Researcher: Which surface does this minibinder cover on its target, a STAS domain-containing protein from Streptomyces?

The target sequence is MGTRIALSPGGRAATLTVDSDIDDRARPGIESAAARLPFTVRYLTLDLARVDFVDSSLLHVLRTVDLSVSGRGGLLRVRGLRPQPSRLLTLAADLWPEARWQAYAATAGSN

The starting binder is SPEYNFLFNSEDPGDLTPAKVAEIRAALARMLERDGRTDEAPVLEVSPNSVRVRVVPKSEAPQ

This is the structural model for those sequences.
């Protein structure tokens, strides 16, 4: 019950909403939900507005989901970063500057 | 400050070398400075498979 999918009427956009902490227990469900997306989905939003805490599992989830979406020519964005998840991504961007963690953190102020 | 509580889990024991831990500590210190939290310092609790991070007042830090 911690991960839900909503599709746009035309099926080209989807929102994957997480309603739990993101840790090893939540990771498989999030990745499975992304893997089940119809091939028509070109724009995926990962909505973290209800997520107060993440451990380093968030980094793995983002890589796996982004790879899946990018592999079909789509785009992933993240919305609704609360302070702790946002700071984890900023810390990850400092630790791994060659990865795209800062790009995800930059969406913290977007709706 | 719960927004500075972090847990890094390693899938491979030993990935969290002393050098990696030092990198994490330095990065967190830079983040605290950028956020204007100059009176706080990171404290790391290191295990074979994880690093837990929190922040404390500098007066309570080991250094």

Modeller: It covers a mostly helical face. The target's Leu88, Leu91 and Leu95 form a hydrophobic patch bordered by Arg87 and Asp94, with Asp55 and Ser56 to one side. The binder meets it with its opening loop, first strand and first helix. All structures and binding effects here are computed, not measured.

Researcher: Tell me whether A27G leaves the binder holding the target better or worse than the starting design.

Modeller: Worse, by prediction. Ala27, in the binder's first helix, rests against the target's Asp94 and Leu95. Glycine only grazes them and Leu91, and the binder's Phe8 also loses Leu95. Removing the methyl group probably loosens the fit and makes the helix more flexible.

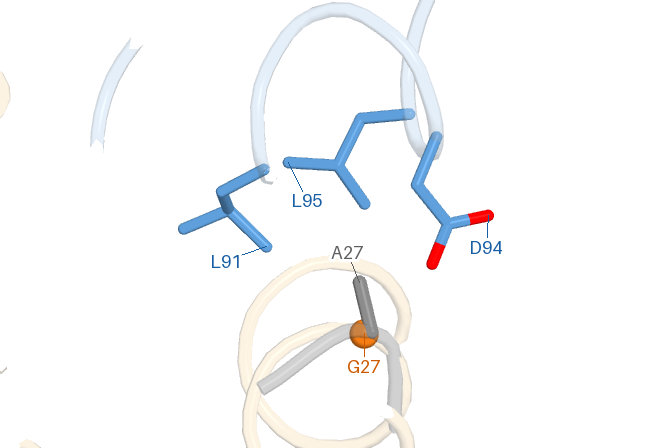
A27G beside the target's Leu91, Asp94 and Leu95, with the old side chain gray, the new one orange and target residues blue. Each close-up shows one of several predicted models, with close polar atoms joined by dashes; the discussion ignores those that don't recur across predictions.

Researcher: Would M31T strengthen the binder's grip?

Modeller: No, the predicted grip is far weaker. Met31, on the same helix, lies across the target's Arg87, Thr90 and Leu91. With threonine there is no reliable pose, so I can't describe new contacts. A short, branched, partly polar side chain plausibly cannot replace methionine's long hydrophobic reach.

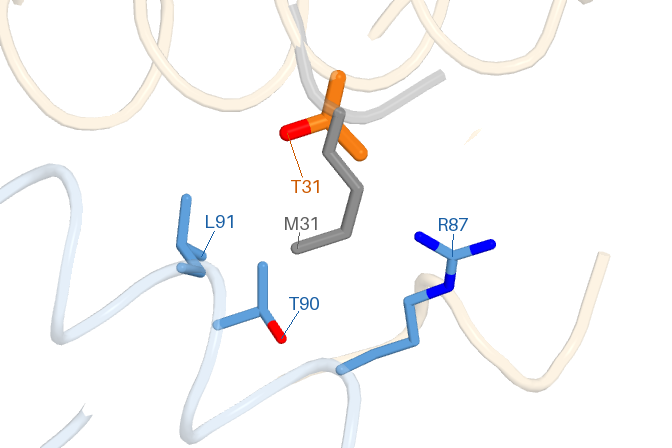
M31T with the target's Arg87, Thr90 and Leu91.

Researcher: I'm thinking about Y4D. Is it worth it?

Modeller: Probably not; binding is predicted to fall sharply. Tyr4, in the binder's opening loop, both lies against the target's Arg87 and hydrogen-bonds to it. Aspartate forms a salt bridge instead, but the binder's Met31 loses its contacts and its Arg37 comes near the like-charged Arg87. Although binder Leu28 gains contact with target Leu91, the ring seems to provide support that a charge cannot.

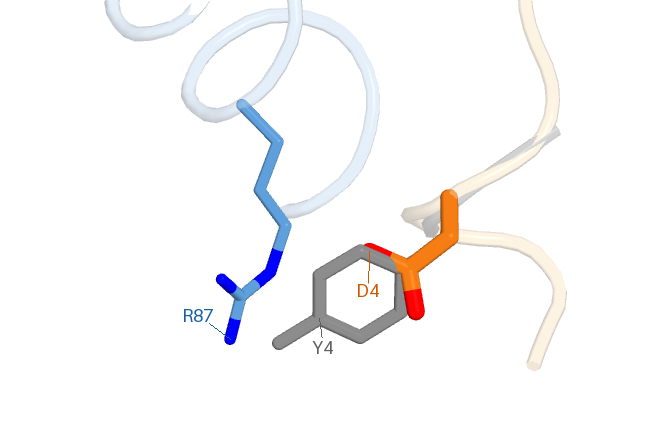
Y4D next to the target's Arg87.

Researcher: Does R30S strengthen binding?

Modeller: No, modelled binding gets much weaker. Arg30, in the binder's first helix, forms a salt bridge with the target's Asp94, whereas serine makes no lasting contact. The binder's Arg34 takes over the bridge, while its Ala27 leaves Asp94 and its Asn9 loses a hydrogen bond to target Asp55. With changes this scattered, I can't pin the drop on the original bridge.

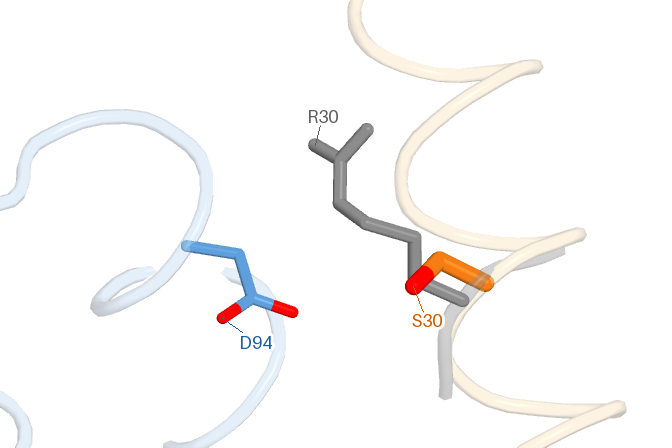
R30S and the target's Asp94.

Researcher: Does N9R leave binding better or worse?

Modeller: Better, in the prediction. Asn9, on the binder's first strand, hydrogen-bonds to the target's Asp55 and, through its backbone, to Ser56. Arginine keeps the backbone bond, makes a salt bridge with Asp55 and reaches target Asp24. A long, positive side chain appears to suit this acidic spot. N9R is carried forward as the best design so far.

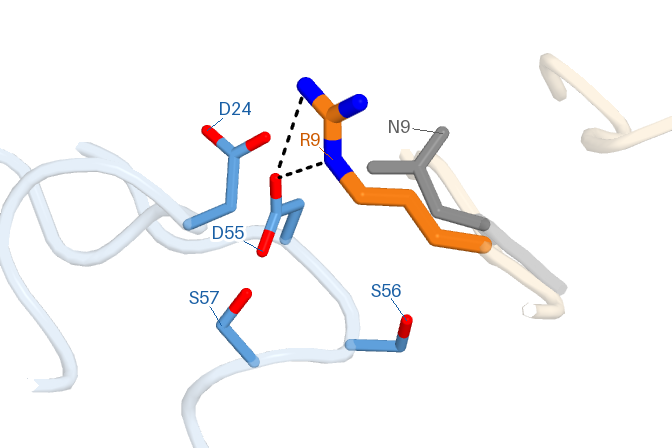
N9R among the target's Asp24, Asp55, Ser56 and Ser57.

Researcher: Would R9Q tighten that design's hold?

Modeller: No, it is expected to loosen it. Glutamine keeps the backbone bond to the target's Ser56, but offers Asp55 only a hydrogen bond and no longer reaches Asp24. It behaves like the original asparagine, which suggests that arginine's charge and length are what count. Arg9 stays.

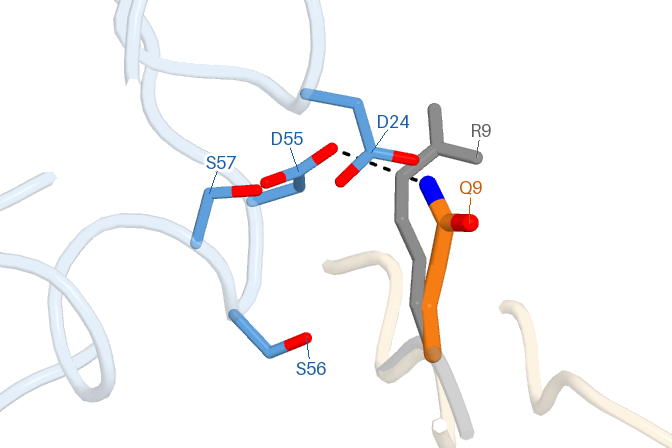
R9Q among the target's Asp24, Asp55, Ser56 and Ser57.

Researcher: Is R34K worth making?

Modeller: Not for binding; no real change is expected. Arg34, in the binder's first helix, only brushes the target's Thr90, and lysine has no persistent partner. The charge is preserved and there is little contact to lose. Arg34 remains.

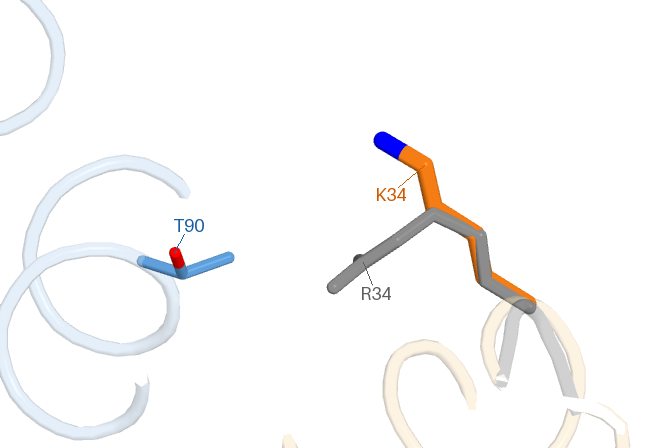
R34K near the target's Thr90.

Researcher: Does Y4Q improve binding?

Modeller: No, predicted binding is far weaker, and no dependable pose emerges. Glutamine can hydrogen-bond, but lacks the flat ring that binder Tyr4 lays against the target's Arg87. Together with the aspartate result, this suggests that polarity alone cannot stand in for tyrosine.

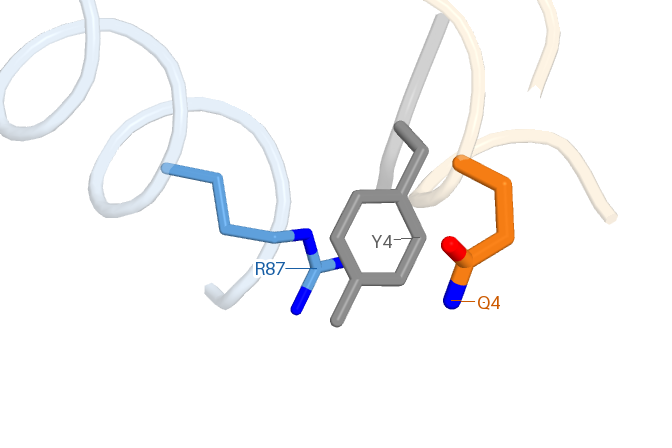
Y4Q beside the target's Arg87.

Researcher: How does L28V compare with the best design so far?

Modeller: It is predicted to bind better. Leu28, in the binder's first helix, only skims the target's Leu91, while valine settles against it. Since the smaller side chain makes the fuller contact, I infer that it lets the helix sit more snugly on the hydrophobic patch. L28V is carried forward with N9R.

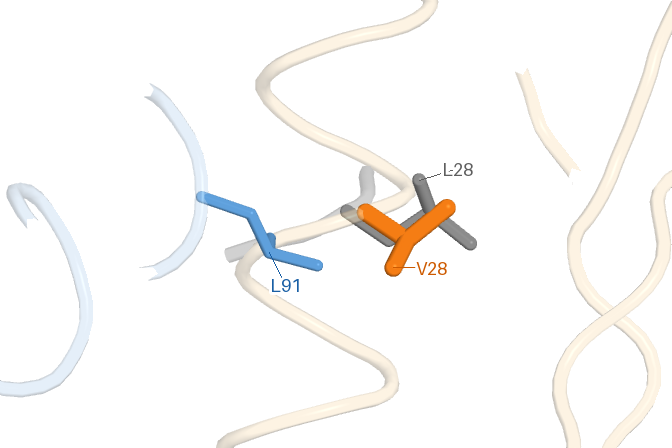
L28V against the target's Leu91.

Researcher: Would K58A give a firmer grip?

Modeller: No, computed binding stays roughly where it was. Position 58 is in a loop near the binder's C-terminus, where neither lysine nor alanine engages the target consistently. Binder Glu11 picks up a contact with target His60, without evident benefit. The substitution is left out.

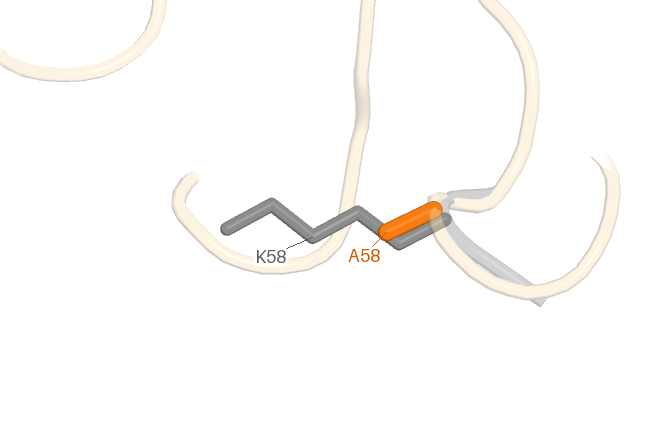
K58A, with no target residue close enough to be drawn.

Researcher: What about P2S? Is that worthwhile?

Modeller: Not for binding, which is expected to hold level. At the start of the binder's opening loop, proline and serine alike just graze the target's Gln84. The neighbouring Glu3 gains a salt bridge to target Arg87, but that brings no clear advantage, and Pro2 stays.

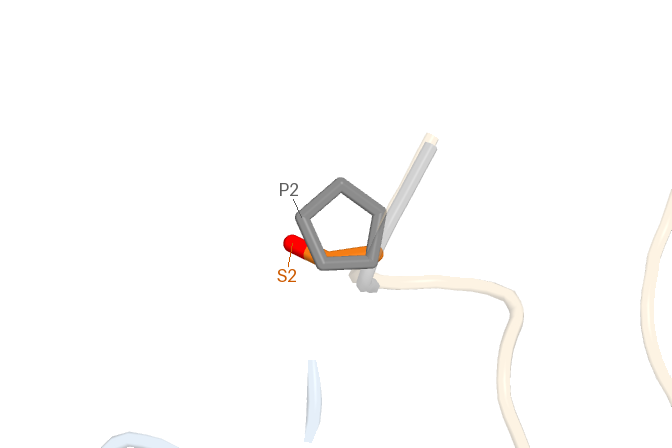
P2S, with no target residue near enough to appear.

Researcher: Does N5R make the binding stronger?

Modeller: No, it stays about the same in the model. This binder loop residue hydrogen-bonds to the target's Gln84 through its backbone, so the bond survives the swap. Arginine also leans on target Phe53, but perhaps too little is gained to repay pinning down a flexible side chain. Asn5 is retained.

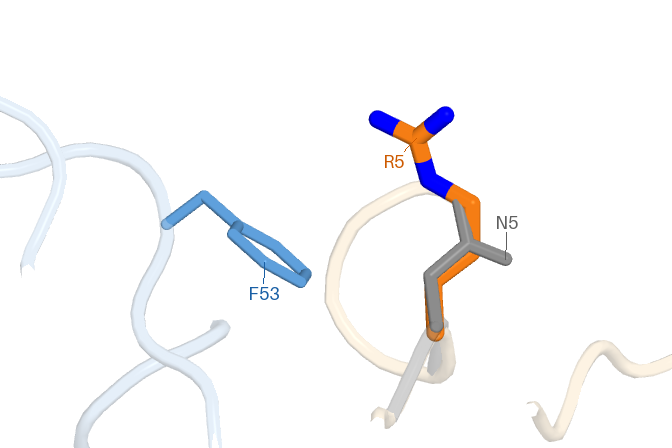
N5R alongside the target's Phe53.

Researcher: Tell me whether E3Q makes binding better or worse.

Modeller: Neither; predicted binding looks about equal. Glu3, in the binder's opening loop, lies against the target's Pro83, Gln84 and Arg87, and the similarly shaped glutamine does the same. The negative charge seems dispensable here, and the design is unchanged.

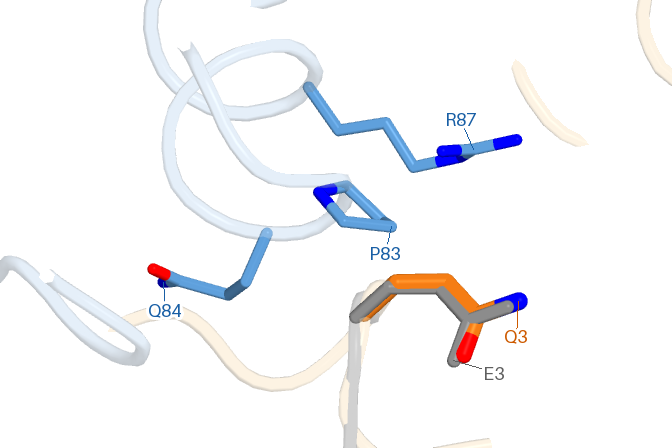
E3Q with the target's Pro83, Gln84 and Arg87.

Researcher: Would A27V strengthen the hold on the target?

Modeller: No, the modelled hold weakens. Valine keeps alanine's contact with the target's Asp94 but trades Leu95 for Leu91. The binder's Glu23 now meets Leu95, and its Arg30 loses the salt bridge to Asp94. As glycine also fares worse, this site seems sized for alanine, with extra bulk probably nudging the helix aside.

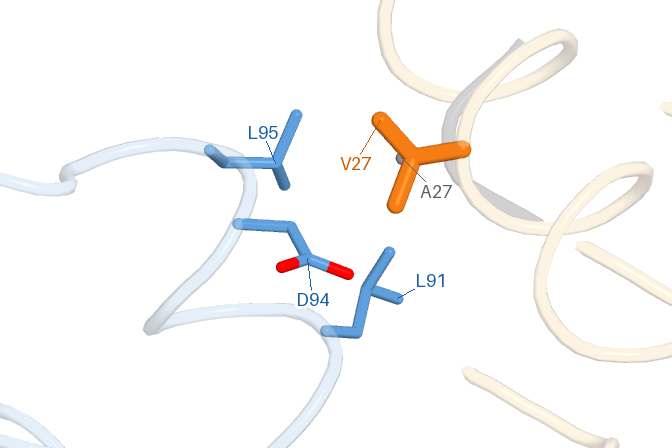
A27V beside the target's Leu91, Asp94 and Leu95.

Researcher: I'm considering E3S. Is it worth it?

Modeller: Not for binding; the prediction hardly moves. Serine still touches the target's Pro83, Gln84 and Arg87 and adds a hydrogen bond to Arg87, while binder Glu11 meets target His60. This loop position apparently accepts polar side chains of different lengths, so Glu3 stays.

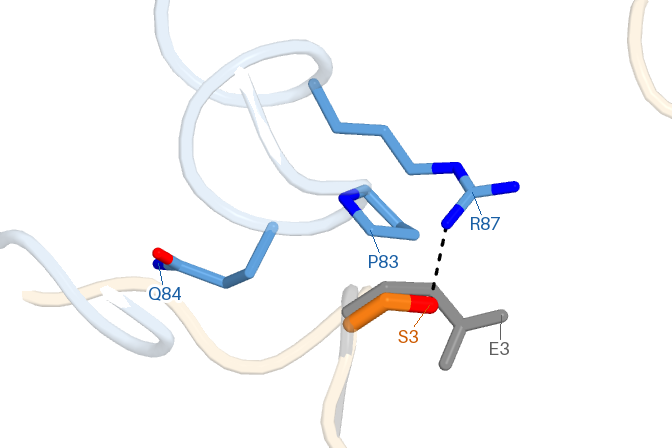
E3S with the target's Pro83, Gln84 and Arg87.

Researcher: Does M31E strengthen binding to the target?

Modeller: No, computed binding gets far weaker. Glutamate forms a salt bridge with the target's Arg87, but gives up methionine's packing against Arg87, Thr90 and Leu91 and sits close to the like-charged Asp94. A new contact between binder Phe6 and target Gln84 doesn't compensate. As with threonine, lost hydrophobic coverage is a likely cause, here probably compounded by repulsion.

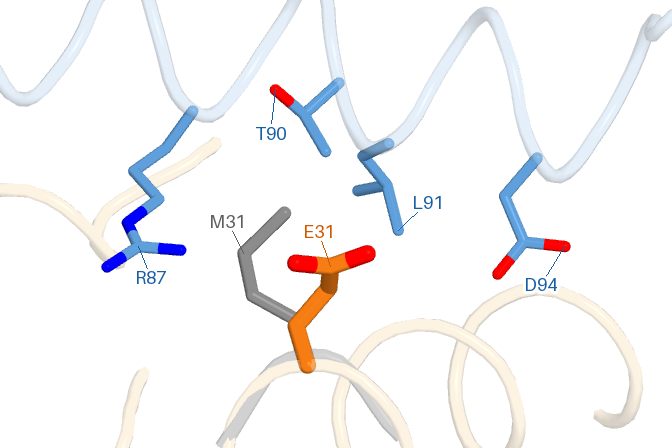
M31E among the target's Arg87, Thr90, Leu91 and Asp94.

Researcher: Is binding better or worse with P13V?

Modeller: Better, as modelled. Pro13, in the loop after the binder's first strand, has no stable contact, whereas valine nestles against the target's Trp96. The binder's Leu7 and Asp12 gain hydrogen bonds to target Ser56, although Asp12 also approaches the like-charged Asp55. Binder Phe8 leaves target Leu88 and Leu95, and binder Glu3 no longer rests against Arg87. The gain may come from both the new hydrophobic contact and a loop freed from proline's constraint. P13V joins the best design so far.

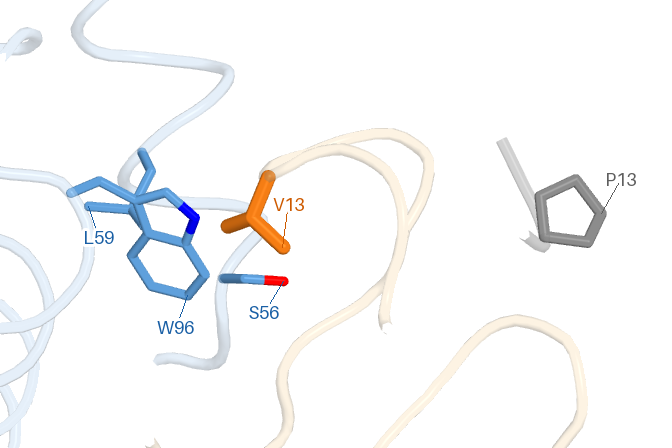
P13V with the target's Ser56, Leu59 and Trp96, the old binder laid onto the new pose.

Researcher: Would R30V strengthen the grip?

Modeller: No, predicted binding stays roughly level. The binder loses its Arg30 salt bridge to the target's Asp94, and valine makes no sustained contact. So the bridge is not essential in this design. Serine's large drop comes in a design lacking the three retained substitutions, and the contacts don't settle whether that or the side chain explains the difference. Arg30 is kept.

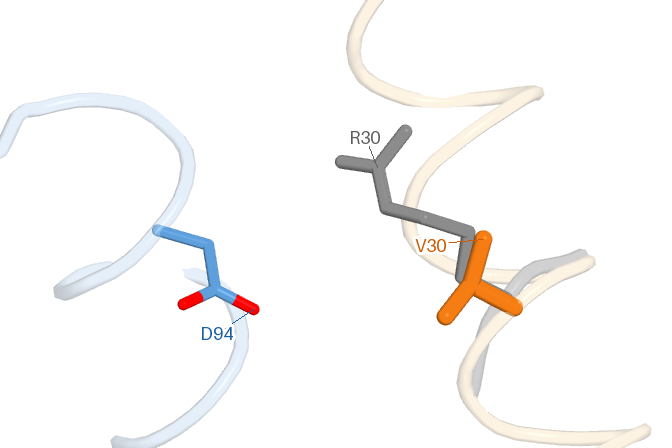
R30V and the target's Asp94.

Researcher: Which candidate is best overall?

Modeller: The one carrying N9R/P13V/L28V, which is predicted to bind far better than the start, with a confidently modelled interface.

Its sequence is SPEYNFLFRSEDVGDLTPAKVAEIRAAVARMLERDGRTDEAPVLEVSPNSVRVRVVPKSEAPQ

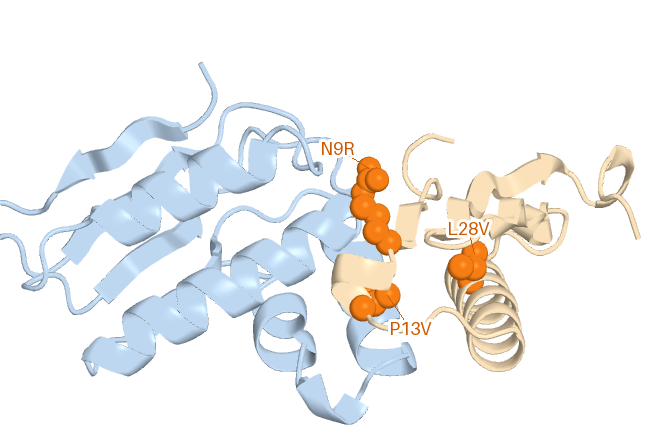
The whole final complex, with the target pale blue, the binder pale orange and side chains that differ from the start as orange spheres.

Researcher: What does this target want from a binder?

Modeller: The predictions favor well-fitted hydrophobic coverage around the target's Leu91 and Leu95. On the binder's helix, that means a long nonpolar methionine at 31, a compact valine at 28 and a small alanine at 27. The binder's Phe6, Phe8 and Ile24 also cover this patch, though no candidate varies them.

Around the patch, they favor the binder's Tyr4 against the target's Arg87, a long positive side chain at 9 for the target's Asp24 and Asp55, and valine at 13 against the target's Trp96. Binder positions 2, 3, 5, 34 and 58 tolerate the substitutions tried, while position 30 gives mixed results.

They argue against neutral amides at 9, against shrinking or enlarging Ala27, and especially against replacing Tyr4 or Met31 with small polar or acidic residues. At those two positions, even a new salt bridge to the target's Arg87 is not predicted to repay the lost packing.